# Designing a nanobody against acyl carrier protein

At one edge of this site sits the serine through which the target, acyl carrier protein, normally holds its phosphopantetheine arm. Beside it runs a helical surface of hydrophobic and acidic side chains. The binder is a nanobody, numbered sequentially rather than by an antibody scheme.

Target sequence: MSNVEERVKKIVAEQLGVKEDIANDASFVDDLGADSLDTVELVMALEEEFECEIPDDEAEKITTVQQAIDYVAKNA

Starting nanobody: QVQLQESGGGLVQAGGSLRLSCAASGSFFSEYVMGWYRQAPGKQRELLASINSAGRTRYADSVKDRFTISRDNAKNTVYLQINSLKPEDTAVYYCNSFYADPYGKFSRYWGQGTQVTVSS

Structure prediction before any mutation:
Amino acid sequence: MSNVEERVKKIVAEQLGVKEDIANDASFVDDLGADSLDTVELVMALEEEFECEIPDDEAEKITTVQQAIDYVAKNA
Amino acid sequence: QVQLQESGGGLVQAGGSLRLSCAASGSFFSEYVMGWYRQAPGKQRELLASINSAGRTRYADSVKDRFTISRDNAKNTVYLQINSLKPEDTAVYYCNSFYADPYGKFSRYWGQGTQVTVSS
């Protein structure tokens, strides 16, 4: 059973085309090179994997890998 | 602002097919990620398929061999072809648009849904 951190990092790697060796404090835009389309698709992939819906105003606050981990750990 | 209107649902026998349409009104359809979701009674809404502004498609594993999403930017319309229907496909089907602007602000809009009922 994979943990939340491992599952989030796999999604981020797949969506952004980066290796899974991803720092938890990495910013999607600034560190991992995400554009606006990437951020939308990342949110959709997280919602699908964790069977949760992320309100748009909460999704706007999720800018780092750790923030994504924290959100889905609390709300999924 | 985007307004979405689904159509093409209905009652169909198992093994049948339907083509769902989602007409978008408002501005800038070609820049949005469009998606199809469904929600069966007593269940959470689930993503079935999406198509991004470049035409890249993604599918849930449960439907990827039976469902096909497409978009026609000239008509501001997205489609979902749903084949080999099973009673468990009975649900309300929703169209969705999702966009992030250059400042990181998200906008997501939903249609009212179209009912698909598959009889055994």

Every structure and outcome here is a computed prediction, untested by experiment.

At the start, binder V33, L47 and F98 cover the target's V40, V43 and M44 between them, with binder F106 alongside. CDR3 reaches the serine, target S36, while binder R45 and R108 meet acidic residues. Each trial edits the nanobody and is compared with the current lead, the best design so far.

## Trial 1

Q: What does Y99L do in CDR3?

A: The modelled interaction gets weaker. Either side chain only grazes target V40, but hydrogen bonds disappear from binder D101 to target S36 and from binder R108 to target I54. The effect may be indirect, through loop shape.

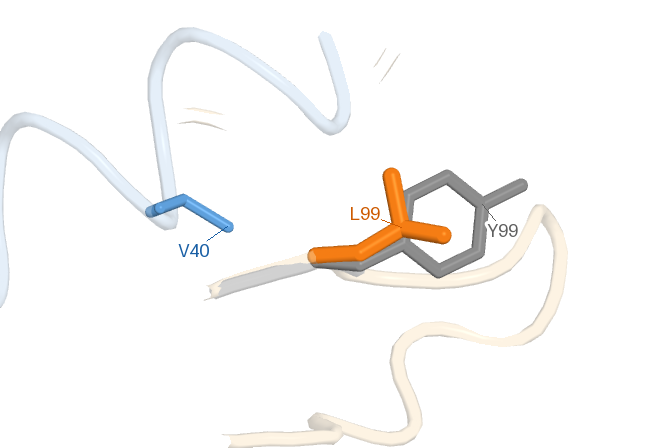
Y99L near target V40, with the old side chain gray, the new one orange and target residues blue. Here and below, any dashes link polar atoms that lie close in one sampled model; the text goes by what most predictions agree on, which may be fewer bonds.

## Trial 2

Q: How does R108H fare in CDR3?

A: It ranks far lower. The arginine forms salt bridges with target E47 and D56, plus hydrogen bonds involving backbone at I54 and D56. The variant cannot be placed reliably. Histidine, shorter and mostly neutral, probably cannot serve this acidic patch.

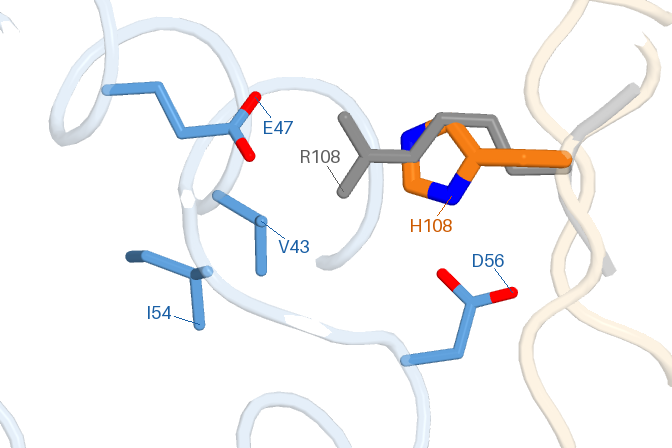
R108H with target V43, E47, I54 and D56.

## Trial 3

Q: What follows from R58T in CDR2?

A: The modelled interface improves, making this the current lead. The arginine's hydrogen bond to target Q15 goes, and threonine finds no steady partner. Binder R108 also loses its bond to target I54 and its salt bridge to D56. These losses do not explain the gain.

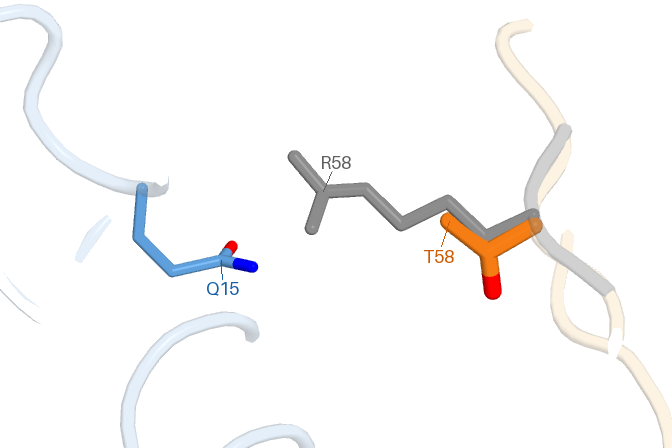
R58T with target Q15.

## Trial 4

Q: What happens with V33I in CDR1 plus F98M in CDR3?

A: The predicted effect is strongly negative. Both original residues rest against target V40 and M44, with F98 also reaching V43, and the variant has no dependable placement. Both replacements are hydrophobic, so shape may matter here, though neither edit can be singled out.

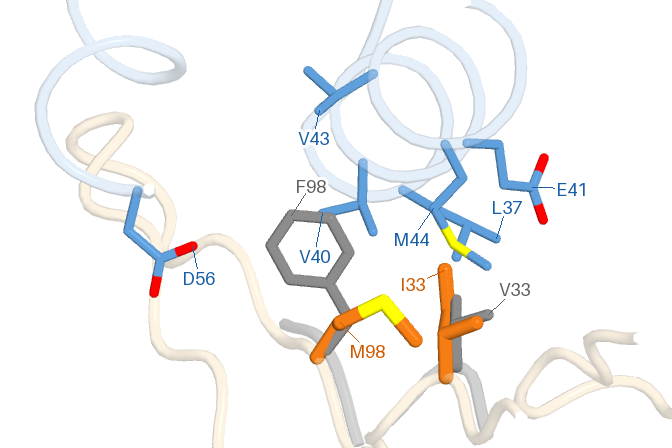
V33I and F98M with target L37, V40, E41, V43, M44 and D56.

## Trial 5

Q: How do S50V in CDR2 and S107Y in CDR3 fare together?

A: The pair ranks lower. Valine presses against target M44, which serine only brushed, but binder L47 loses its contact there. Position 107 stays marginal to target D56, and binder K105 gains contact with target E60. Valine may displace L47, but the edits are not separated.

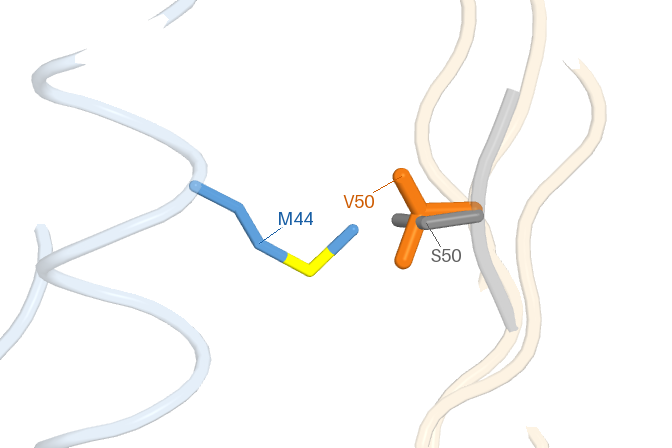
S50V with target M44.

## Trial 6

Q: What does R56L change in CDR2?

A: The design is predicted to bind much more weakly. In the current lead, binder R56 forms a salt bridge with target E41, whereas leucine makes no lasting contact. A new hydrogen bond from binder Y37 to target E47 does not compensate. A greasy side chain may suit this acidic edge poorly.

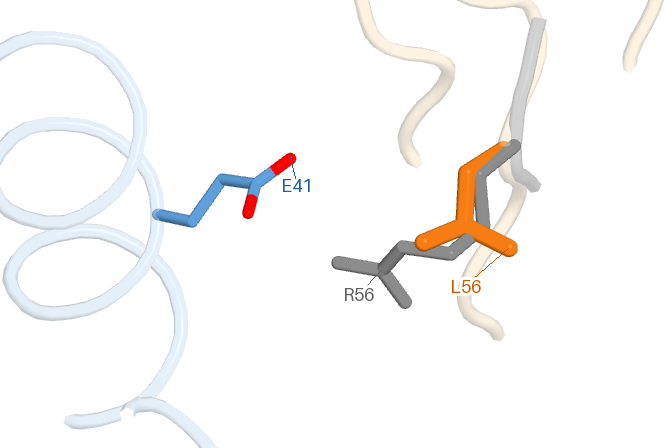
R56L with target E41.

## Trial 7

Q: What is the effect of F106T in CDR3?

A: The modelled interface deteriorates sharply. Phenylalanine lies against target T39, V43, D56, A59 and E60, and its backbone hydrogen-bonds to E60. With threonine, the binder's position becomes uncertain. A small, branched side chain probably cannot fill the ring's place.

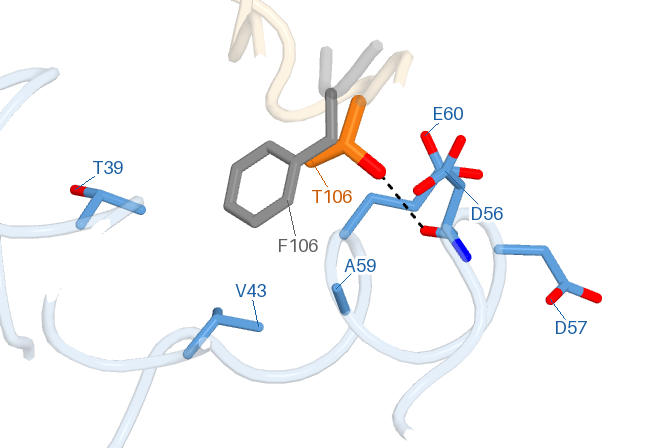
F106T with target T39, V43, D56, D57, A59 and E60.

## Trial 8

Q: What do S107D and R108T do together in CDR3?

A: They rank far lower. Binder S107 only skims target D56, while R108 holds a salt bridge to target E47 and a backbone hydrogen bond to D56. No reliable arrangement emerges for the variant. Removing positive charge and adding negative charge could both hurt beside these carboxylates.

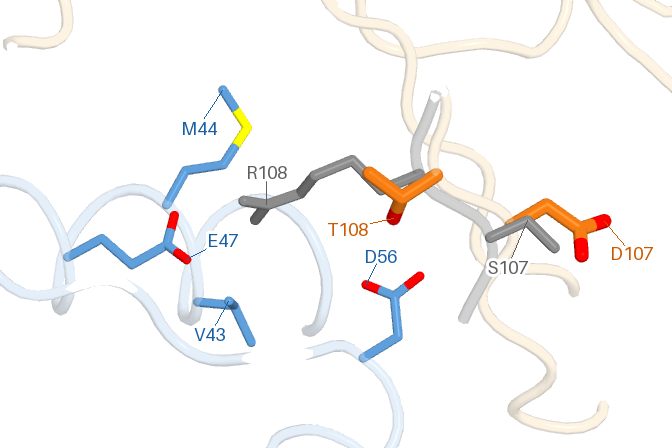
S107D and R108T, laid onto the earlier design's pose, with target V43, M44, E47 and D56.

## Trial 9

Q: What comes of F98Y with Y99A in CDR3?

A: The modelled interaction gets stronger, and both edits join the current lead. Y98 keeps an aromatic ring against target V40, V43 and M44, while A99 remains peripheral to V40. Binder V33 gains contact with target E41, and binder A100 loses contact with target S36. Neither edit can take the credit alone.

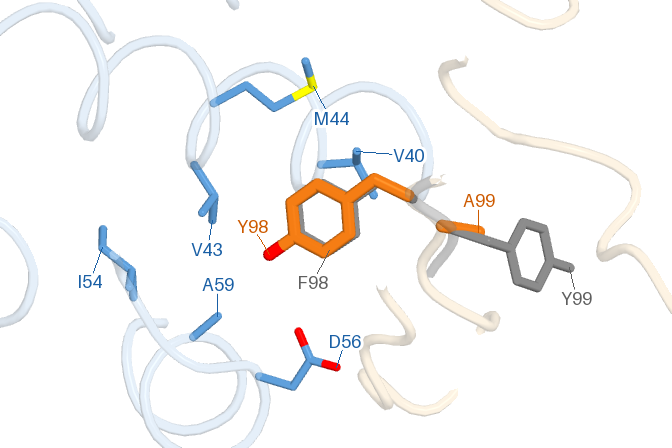
F98Y and Y99A with target V40, V43, M44, I54, D56 and A59.

## Trial 10

Q: How does P102V fare in CDR3?

A: The ranking is essentially unchanged, so proline stays. Both residues scarcely reach target S36, and the loop apparently does not need proline's rigidity here.

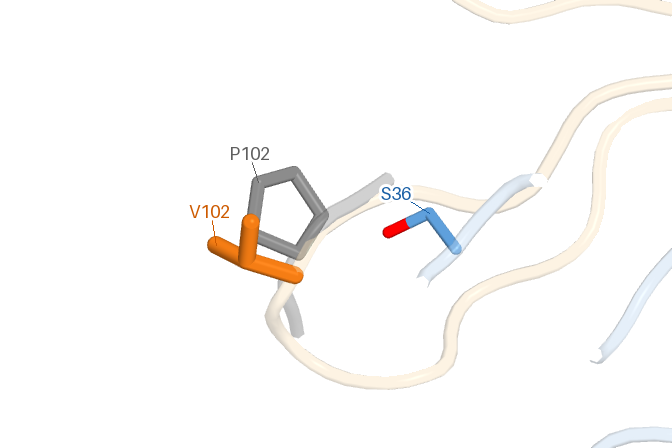
P102V with target S36.

## Trial 11

Q: What does K105P do in CDR3?

A: The predicted effect is strongly negative. Lysine only brushes target E60, yet the proline variant cannot be positioned with confidence. Proline may distort the backbone next to binder F106, and it also removes a positive charge near an acidic surface.

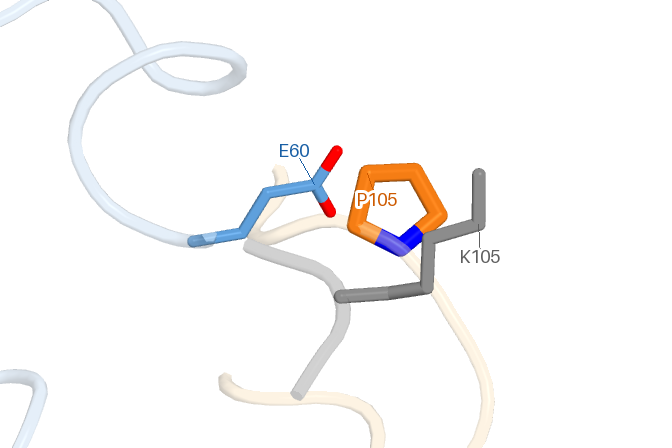
K105P with target E60.

## Trial 12

Q: What follows from Y32R in CDR1?

A: The design is predicted to bind more tightly and becomes the current lead. Tyrosine grazes target L37, arginine has no steady contact, and binder V33 loses contact with target E41. The contacts offer no explanation, though longer-range attraction to the acidic target is possible.

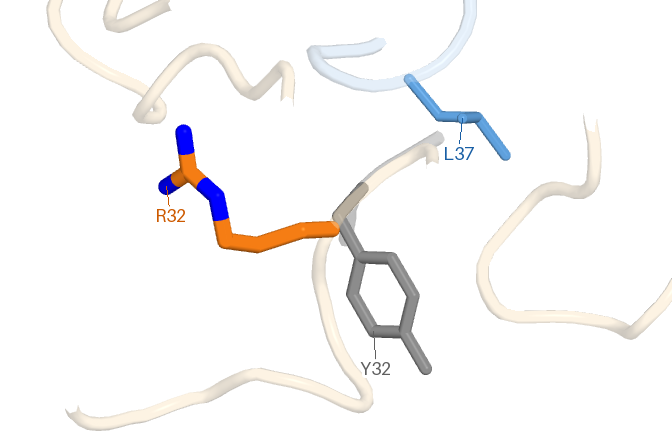
Y32R with target L37.

## Trial 13

Q: What happens with G104R in CDR3?

A: The modelled interaction gets much weaker. Like glycine, arginine hardly meets target E60, but the binder shifts and its framework R45 loses the salt bridge to target E53. The loop may need glycine's small size or flexibility more than another charge.

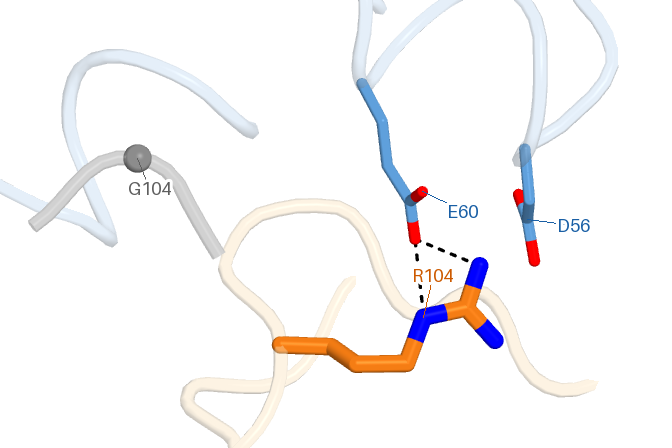
G104R with target D56 and E60, the old binder laid onto the new pose.

## Trial 14

Q: How does R56N fare in CDR2?

A: The predicted effect is neutral, so arginine stays. By now binder R56 only skims target E41, and asparagine makes no steady contact. The contrast with R56L could reflect asparagine's polarity, or a lead that no longer relies on that salt bridge.

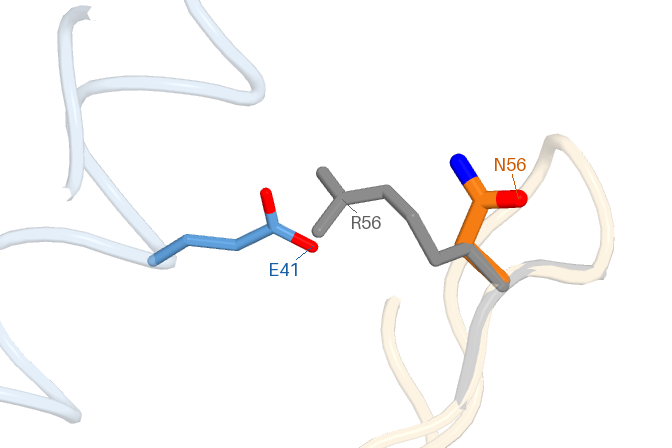
R56N with target E41.

## Trial 15

Q: What is the effect of D101P in CDR3?

A: The modelled interface deteriorates badly. The backbone hydrogen bond to target S36 gives way to a faint touch. Binder F106 loses contact with target V40 and V43, along with its bond to E60, while binder L47 gains a backbone hydrogen bond to target E48. Proline, rigid and lacking an amide hydrogen, probably reshapes the loop.

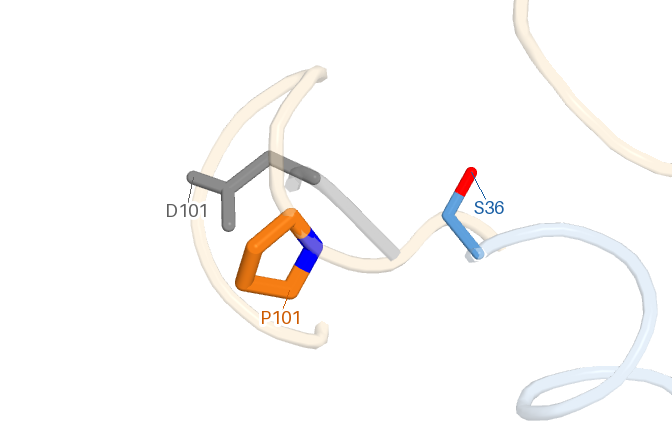
D101P with target S36.

## Trial 16

Q: What do S50P in CDR2 and F106I in CDR3 do together?

A: The pair ranks far lower. Binder S50 lightly touches target M44, while F106 spans target T39, V40, V43, D56, A59 and E60. The variant has no trustworthy placement. Losing the ring would fit the F106T result, but proline may also contribute.

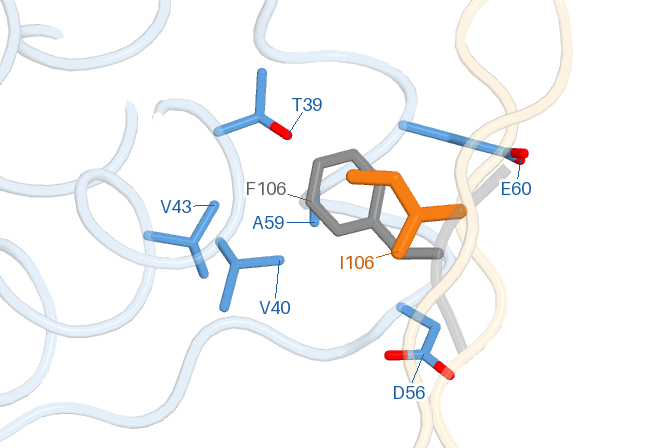
F106I with target T39, V40, V43, D56, A59 and E60.

## What this target wants

The best design comes from trial 12 and carries Y32R, R58T, F98Y and Y99A. It ranks far higher than the start, with a confidently predicted interface.

Final nanobody: QVQLQESGGGLVQAGGSLRLSCAASGSFFSERVMGWYRQAPGKQRELLASINSAGRTTYADSVKDRFTISRDNAKNTVYLQINSLKPEDTAVYYCNSYAADPYGKFSRYWGQGTQVTVSS

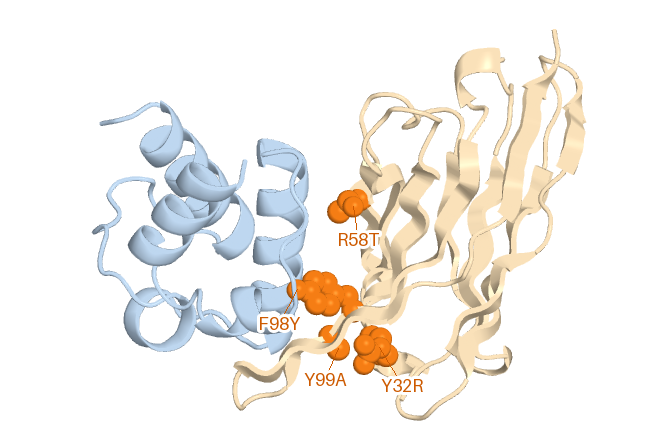
The whole final complex, with the target pale blue, the binder pale orange and side chains that differ from the start as orange spheres.

The predictions favor a hydrophobic center on target V40, V43 and M44, covered by binder V33, L47 and an aromatic ring at 98, with F106 extending toward target A59 and E60. Around it they favor positive charges: binder R45 at target E53, R108 at E47, and K105, which forms a salt bridge with E60 in the final model. Hydrogen bonds from binder N52 to target E41 and from the D101 backbone to target S36 complete the interface, though N52, R45 and L47 are never edited.

The modelled results argue against replacing binder F106 or R108, putting proline at 101 or 105, arginine at 104 or leucine at 56, and changing V33 and the ring at 98 together. Peripheral binder positions 32, 58 and 102 appear more forgiving.